Editing a minibinder against leucine carboxyl methyltransferase

The surface this binder covered on leucine carboxyl methyltransferase consisted of a β-strand and nearby helices and loops, mixing hydrophobic and charged side chains. The structures and binding effects described here all came from computational prediction, not from measurement.

Target sequence: MKTKLNDISETMLIPLYSRSCETRKIDGMIQDPKAIEMVSNIDHDFSKLENSKTTQLGVSCRTLILDEQTKKFIKENPDGVCISVGCGLDTRFECVNNGKITWYDLDLPEVIDIRKQFFDNNDQQKMISESIFDESWIYKLIIKEKMFYLYLKEF

Starting binder, 91 residues: MYKFKKIKSKSKSKGGDSFLIIADITVRSSDGSKKRFLLMLEDPDDEDDLDESFEKLSKVAERIVEIFKELDPGASIEVNISVEEVDDDDN

Predicted structure:
Amino acid sequence: MKTKLNDISETMLIPLYSRSCETRKIDGMIQDPKAIEMVSNIDHDFSKLENSKTTQLGVSCRTLILDEQTKKFIKENPDGVCISVGCGLDTRFECVNNGKITWYDLDLPEVIDIRKQFFDNNDQQKMISESIFDESWIYKLIIKEKMFYLYLKEF
Amino acid sequence: MYKFKKIKSKSKSKGGDSFLIIADITVRSSDGSKKRFLLMLEDPDDEDDLDESFEKLSKVAERIVEIFKELDPGASIEVNISVEEVDDDDN
């Protein structure tokens, strides 16, 4: 059974497919088995995307740079909060998680509805199904994260 | 009282295929505790989207600051927003 794409543009699928292609290479720069799983389970003709070698290299380099910067942040701030804005079907948490970092993946409801078919919320990683311009998610996140906890402790 | 120490932004880069915009927010609460937030926004391969994506992430960061100031007026908040151009292949 494959996941249908209802209102998702191909621009979200190109990075996913590129990561899966790079992961399938014997000496690929990226190891993202989740990307392979998602490509295999999405009802879409990925052969029509026709990722060029230039595009695949660009996606791979961008992924490595972001992963490196995220790993540095996590190492320096193991109890910090990472927020992936416009997360799409990004797998970065799975690739960089090595501690107790708190992680949020934020995107529009139609994207999160698809993402939920491959990812689950857990103690470290949660999805936010809202527009980035809906300020209510920001307020909720700050109250939920340590500021609310610290407020209660001073009582 | 809160303090907004400074915002730093990298000068825009041109000629790359994609951009990474990062907002790194350090909150020092009035009780002395510290919390770090890292917001990450990838810009697609469209050179005209950088300014829009930078403003988008900046507005989110500014709102986070406003909410912290409301909830903890004694907090000290530092925001650093940077742009990194990802040069993917031929440069």
């Amino acid at each position: 059974m494959k996941t249908k794409l209802n209102d998702i543009s191909e621009t979200m699928l190109i990075p996913l497919y590129s990561r899966s292609c790079e992961t399938r290479k014997i000496d690929g720069m990226i190891q993202d088995p989740k990307a392979i799983e998602m490509v295999s389970n999405i009802d879409h003709d990925f052969s029509k995307l026709e990722n060029s070698k230039t595009t695949q290299l660009g996606v791979s380099c961008r992924t490595l740079i972001l992963d490196e910067q995220t790993k540095k942040f996590i190492k320096e701030n193991p109890d910090g909060v990472c927020i992936s804005v416009g997360c799409g079907l990004d797998t970065r948490f799975e690739c960089v998680n090595n501690g107790k970092i708190t992680w949020y993946d934020l995107d529009l409801p139609e994207v999160i509805d698809i993402r939920k078919q491959f990812f689950d919320n857990n103690d470290q990683q949660k999805m936010i199904s809202e527009s980035i311009f809906d300020e209510s998610w920001i307020y909720k996140l700050i109250i939920k994260e340590k500021m609310f906890y610290l407020y209660l402790k001073e009582f | 009282m809160y303090k907004f120490k400074k915002i730093k932004s990298k000068s825009k880069s041109k000629g790359g295929d994609s951009f990474l915009i990062i907002a790194d927010i350090t909150v020092r609460s009035s009780d002395g505790s510290k919390k770090r937030f890292l917001l990450m926004l990838e810009d697609p391969d469209d050179e005209d989207d950088l300014d829009e994506s930078f403003e988008k992430l900046s507005k989110v960061a500014e709102r986070i600051v406003e909410i912290f100031k409301e909830l903890d007026p004694g907090a000290s908040i530092e925001v650093n927003i940077s742009v990194e151009e990802v040069d993917d292949d031929d440069n």

In the starting model, the binder's third strand formed backbone hydrogen bonds with target V81, I83 and V85. Its first helix lay across the target region from F133 to I142, while its second and fourth strands reached target R62, L66 and Q69. Every edit below was made in the binder, on the best design so far.

1. Carrying S29→Y, the binder was predicted to bind better than the starting design. The serine, in the second strand, had made no consistent contact, whereas the tyrosine rested against target K146. An aromatic ring can cover the hydrocarbon part of a lysine, which probably extended the interface. Y29 was kept.

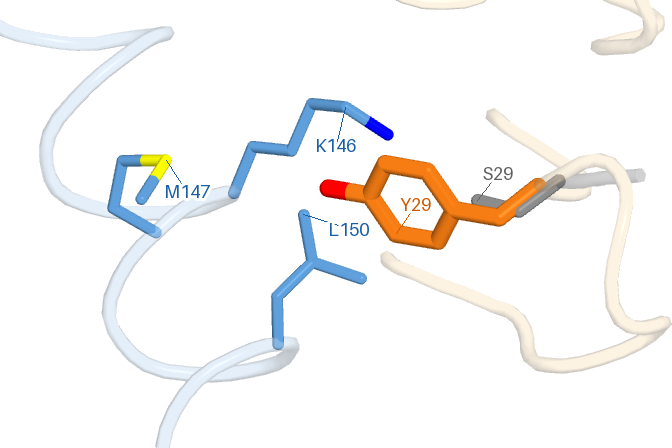
S29→Y beside target K146, M147 and L150, with the old side chain in gray, the new one in orange and target residues in blue. In every panel, a dashed line is a polar contact in that particular model; the text follows the consensus of the predictions, so the two can differ.

2. When L41→F and V60→M were modeled together, the complex was destabilized. In the third strand, F41 met target V85 just as leucine had. In the first helix, M60 kept valine's contact with target W137 but lost I132, and binder K56 came away from target F133. The longer methionine may have fitted this patch poorly, but either edit could have been responsible, and both were dropped.

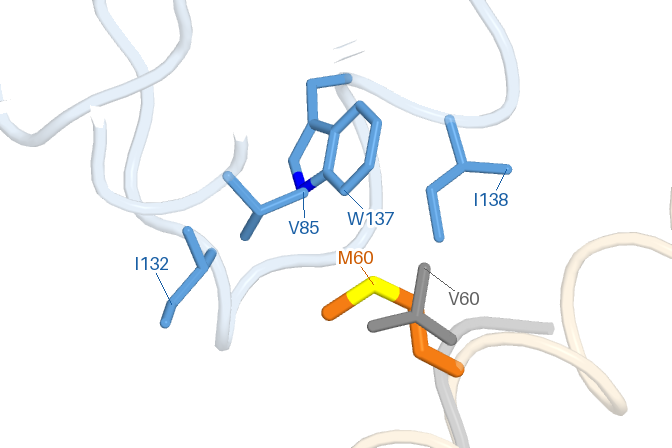
V60→M with target V85, I132, W137 and I138.

3. With F68→W, binding was likely to be better. Both rings, in the first helix, lay against target I142, and the variant added a hydrogen bond from the backbone of binder L71 to target K146. The larger indole may have settled this end of the helix against the target. W68 joined Y29.

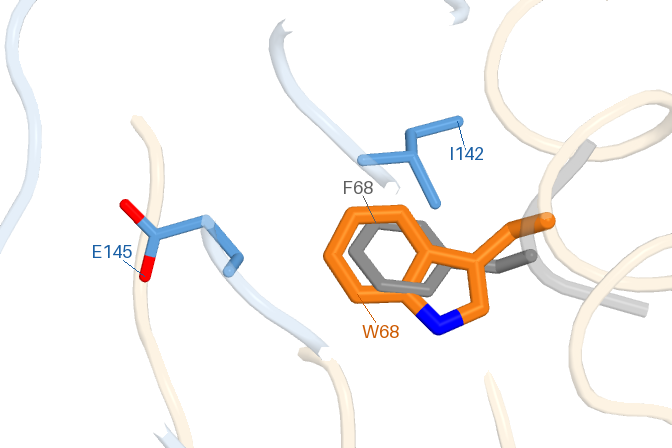
F68→W with target I142 and E145.

4. Following E52→K, the modeled complex was about equally stable. Neither side chain at this first-helix position held a contact with the target, which probably explains why reversing the charge mattered so little. E52 stayed.

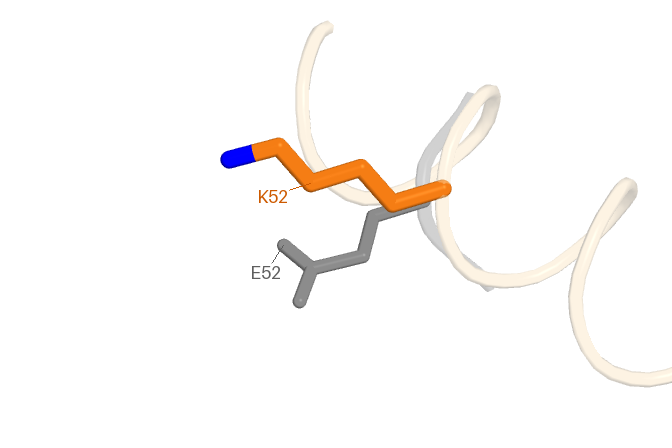
E52→K, with no target residue near enough to draw.

5. Carrying S33→T, the binder was expected to bind much like the best design so far. Serine and threonine both only grazed target Y149 from the third strand, so the extra methyl group apparently found little to cover. Elsewhere, binder I22 and V86 lost touch with target Q69 and C61, respectively. The edit was not kept.

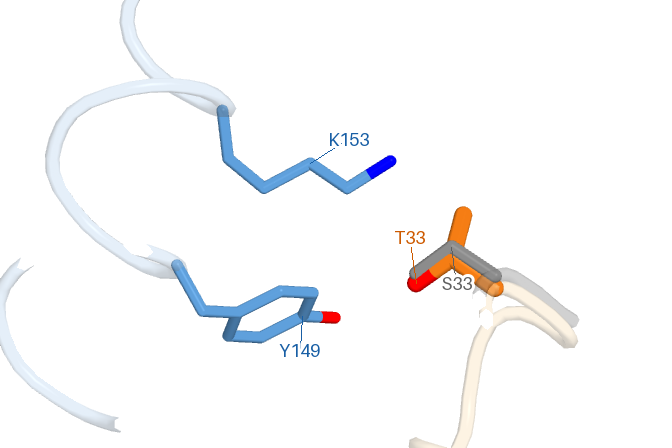
S33→T with target Y149 and K153.

6. When I64→F was modeled, the complex was essentially unaffected. Isoleucine in the first helix had touched target I138; phenylalanine also reached L141 and I142, and binder D72 gained a salt bridge to target K146. The hydrophobic patch evidently had room for a ring, but the added contacts brought no predicted gain, and I64 stayed.

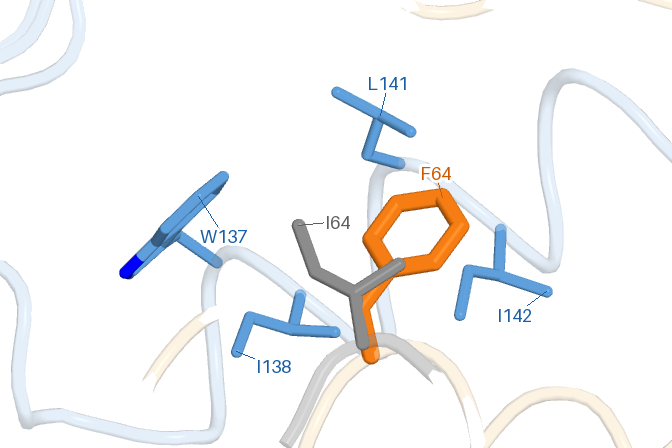
I64→F with target W137, I138, L141 and I142.

7. With I22→L and D43→G together, binding was predicted to be better. Leucine in the second strand lay against target Q69, as isoleucine had, while third-strand position 43 made no lasting contact before or after. The gains appeared nearby, where binder D24, L38 and M40 met target F73, T70 and I83, respectively, though binder V86 left target C61. Different branching at 22 or a more flexible backbone at 43 might have let the sheet sit closer. Neither edit was tested alone, and both were carried forward.

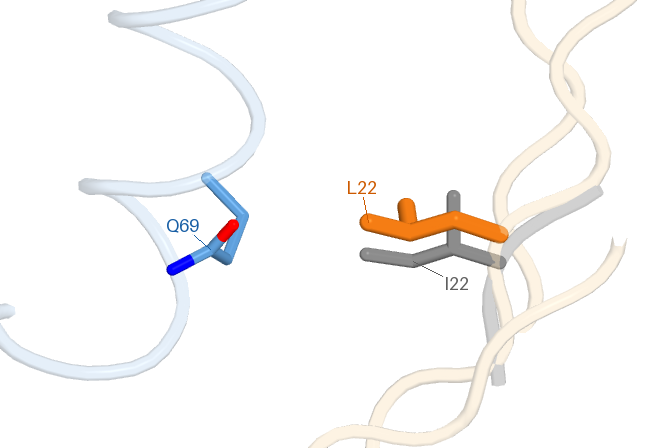
I22→L with target Q69.

8. Following L41→F and R63→H, the modeled complex was far less stable. F41 pressed more fully against target V85 than leucine had. In the first helix, H63 still touched target E135 but lost arginine's salt bridge to it, as might be expected of a shorter, mostly neutral side chain. Binder L38, D46 and K56 also lost their respective contacts with target T70, S9 and I132. The broken salt bridge was a plausible cause, but L41→F had now featured in two setbacks and could have contributed. Both edits were discarded.

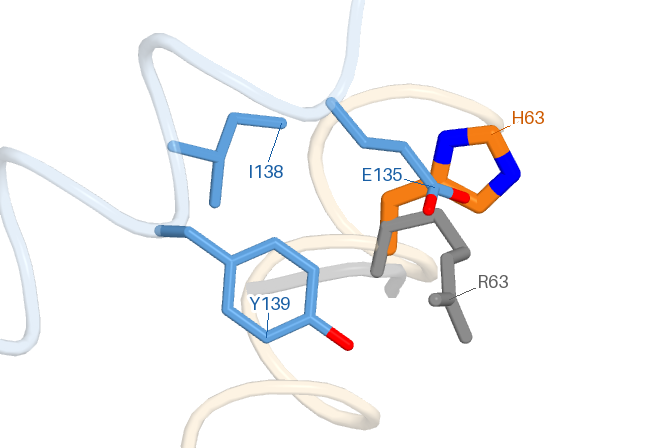
R63→H with target E135, I138 and Y139.

9. Carrying I67→L, the binder had about the same predicted affinity as the best design so far. From the first helix, isoleucine had touched target E135, I138, Y139 and I142, while leucine kept only I138. Binder E70 also lost its hydrogen bond to target Y139, although binder R63 picked up I138. The contacts did not explain why these losses cost so little. I67 was retained.

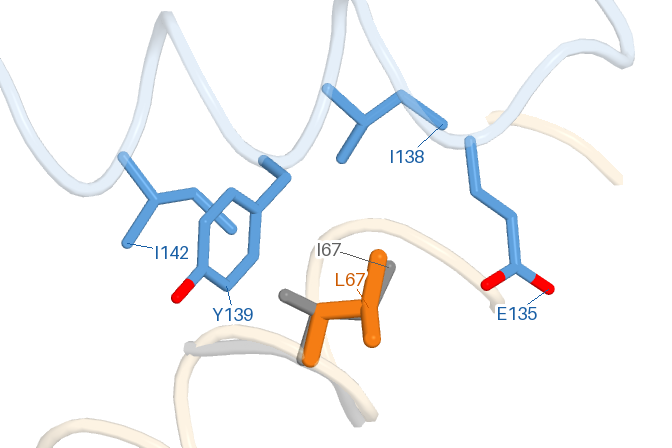
I67→L with target E135, I138, Y139 and I142.

10. Modeling G16→E left the stability of the complex about the same. This loop position did not engage the target with either residue, so the new carboxylate presumably had no partner to attract or repel. G16 remained.

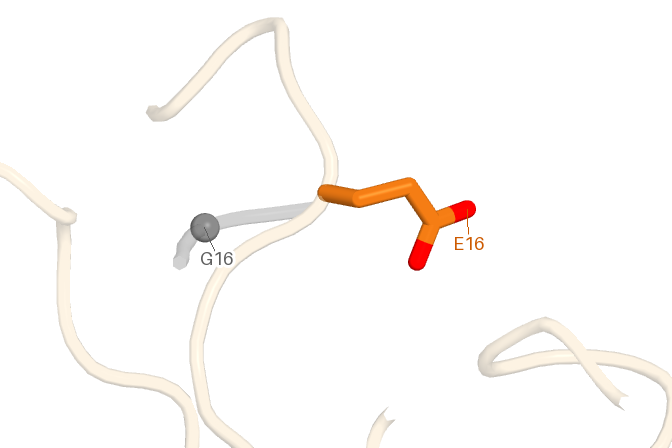
G16→E, with the old binder overlaid on the new pose and no target residue near enough to draw.

11. With F37→L, binding was likely to be comparable. Phenylalanine in the third strand had nestled against target V81, L141 and E145, whereas the smaller leucine only brushed F73, V81, I83 and L141. Binder K35 also lost its hydrogen bond to the backbone of target D79. The backbone pairing between the strands may have made looser packing tolerable. The edit was set aside.

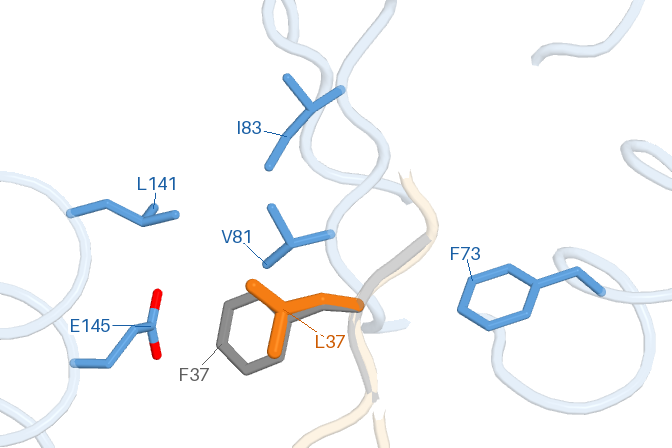
F37→L with target F73, V81, I83, L141 and E145.

12. Following W68→A, the complex was predicted to be less stable. Alanine scarcely reached target I142, which tryptophan had covered. Binder L71 lost I142 too, and binder Y29 and D46 parted from target Y149 and S9, despite small gains elsewhere. Together with variant 3, this suggested that position 68 needed bulk to seat the helix. W68 stayed.

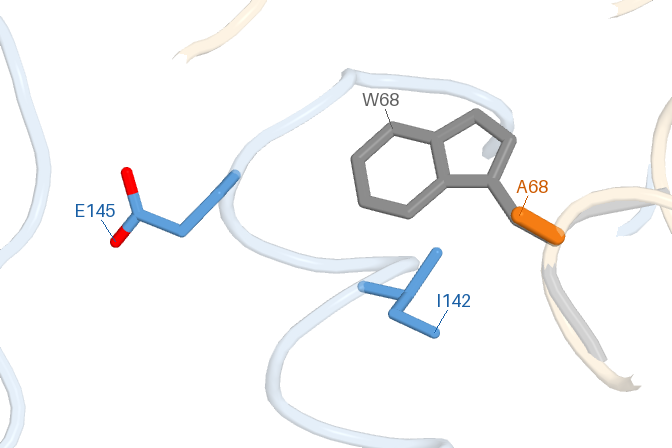
W68→A with target I142 and E145.

13. Carrying K35→R, the binder was computed to bind about as well as the best design so far. Arginine in the third strand preserved lysine's hydrogen bond to the backbone of target D79 and added a salt bridge to target E145. Competition from water may have made that ion pair worth little. K35 was retained.

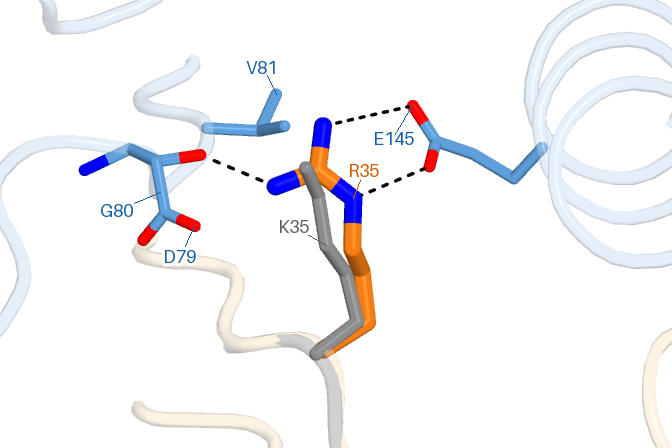
K35→R with target D79, G80, V81 and E145.

14. When V86→I was modeled, the complex was much as stable as before. Valine in the fourth strand had contacted target R62, I65 and L66, and isoleucine kept R62 and I65. Binder E42 gained a salt bridge to target R62, while binder L38 left target T70. These shifts may have offset one another, and V86 stayed.

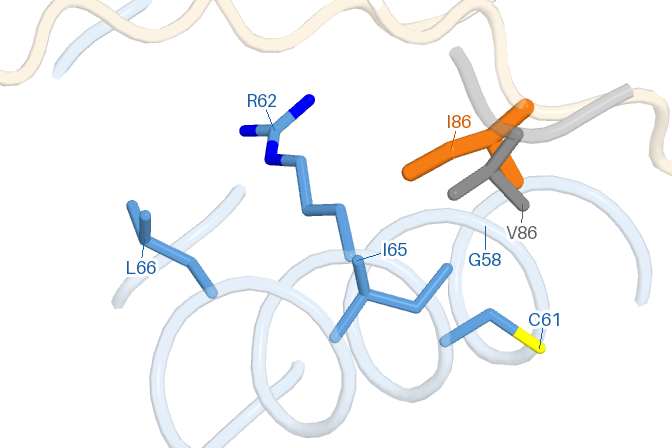
V86→I with target G58, C61, R62, I65 and L66.

15. With S30→T, predicted binding was comparable. This loop residue traded a glancing contact with target K153 for an equally light one with Y149, probably too little to matter. A new salt bridge between binder D88 and target R62 brought no clear benefit either. The edit was not adopted.

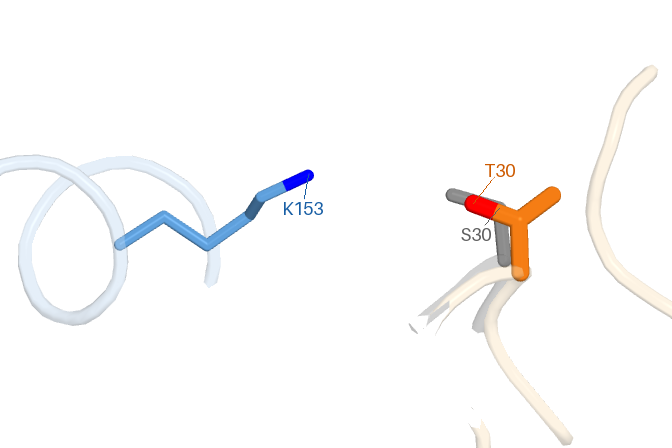
S30→T with target K153.

16. Following L20→Q, the modeled complex was about equally stable. Glutamine in the second strand still lay against target L66, perhaps using its methylene groups in place of leucine's hydrocarbon. Binder E42 shifted from target L66 toward R92 and came near the like charge of target D67. L20 was kept.

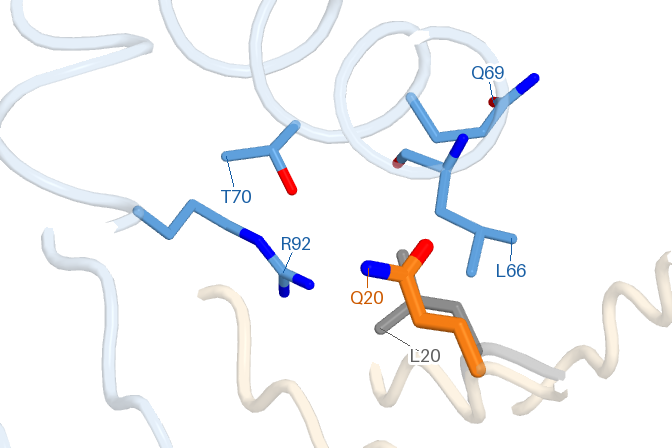
L20→Q with target L66, Q69, T70 and R92.

The best design overall was variant 7, which combined S29→Y, F68→W, I22→L and D43→G. It was predicted to bind far better than the starting design, with a confidently modeled interface.

Final binder: MYKFKKIKSKSKSKGGDSFLILADITVRYSDGSKKRFLLMLEGPDDEDDLDESFEKLSKVAERIVEIWKELDPGASIEVNISVEEVDDDDN

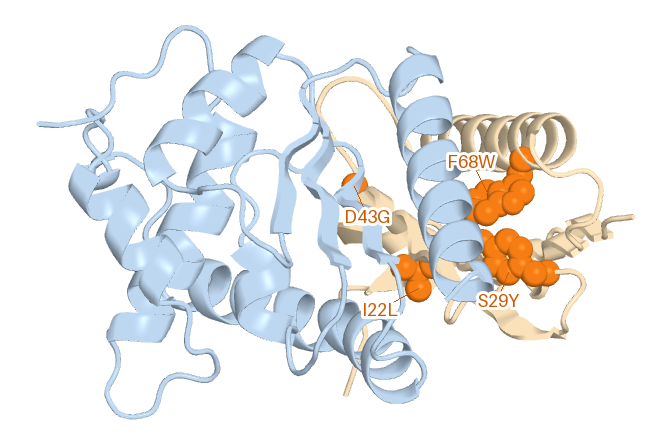
The final complex, with the target in pale blue, the binder in pale orange and side chains that differ from the start as orange spheres.

For this target, the predictions favored a paired strand supported by a hydrophobic helix face. Binder R36, L38 and M40 supplied backbone hydrogen bonds to target V81, I83 and V85, while nonpolar V60, I64, I67 and W68 covered target I132, W137, I138 and I142. The clearest preferences were for large aromatic side chains: tryptophan at binder position 68, against target I142, and tyrosine at 29, which first met target K146 and ended up against Y149. L22 and G43 were favored as a pair.

The predictions also favored keeping binder R63 opposite target E135, along with L41 and V60, although the edits at these positions were tested only in pairs. They argued against alanine at 68, and against phenylalanine at 41 combined with either M60 or H63. Binder positions 20, 37, 64 and 67 tolerated the substitutions tried, while extra salt bridges and edits away from the interface offered no dependable gain in predicted binding.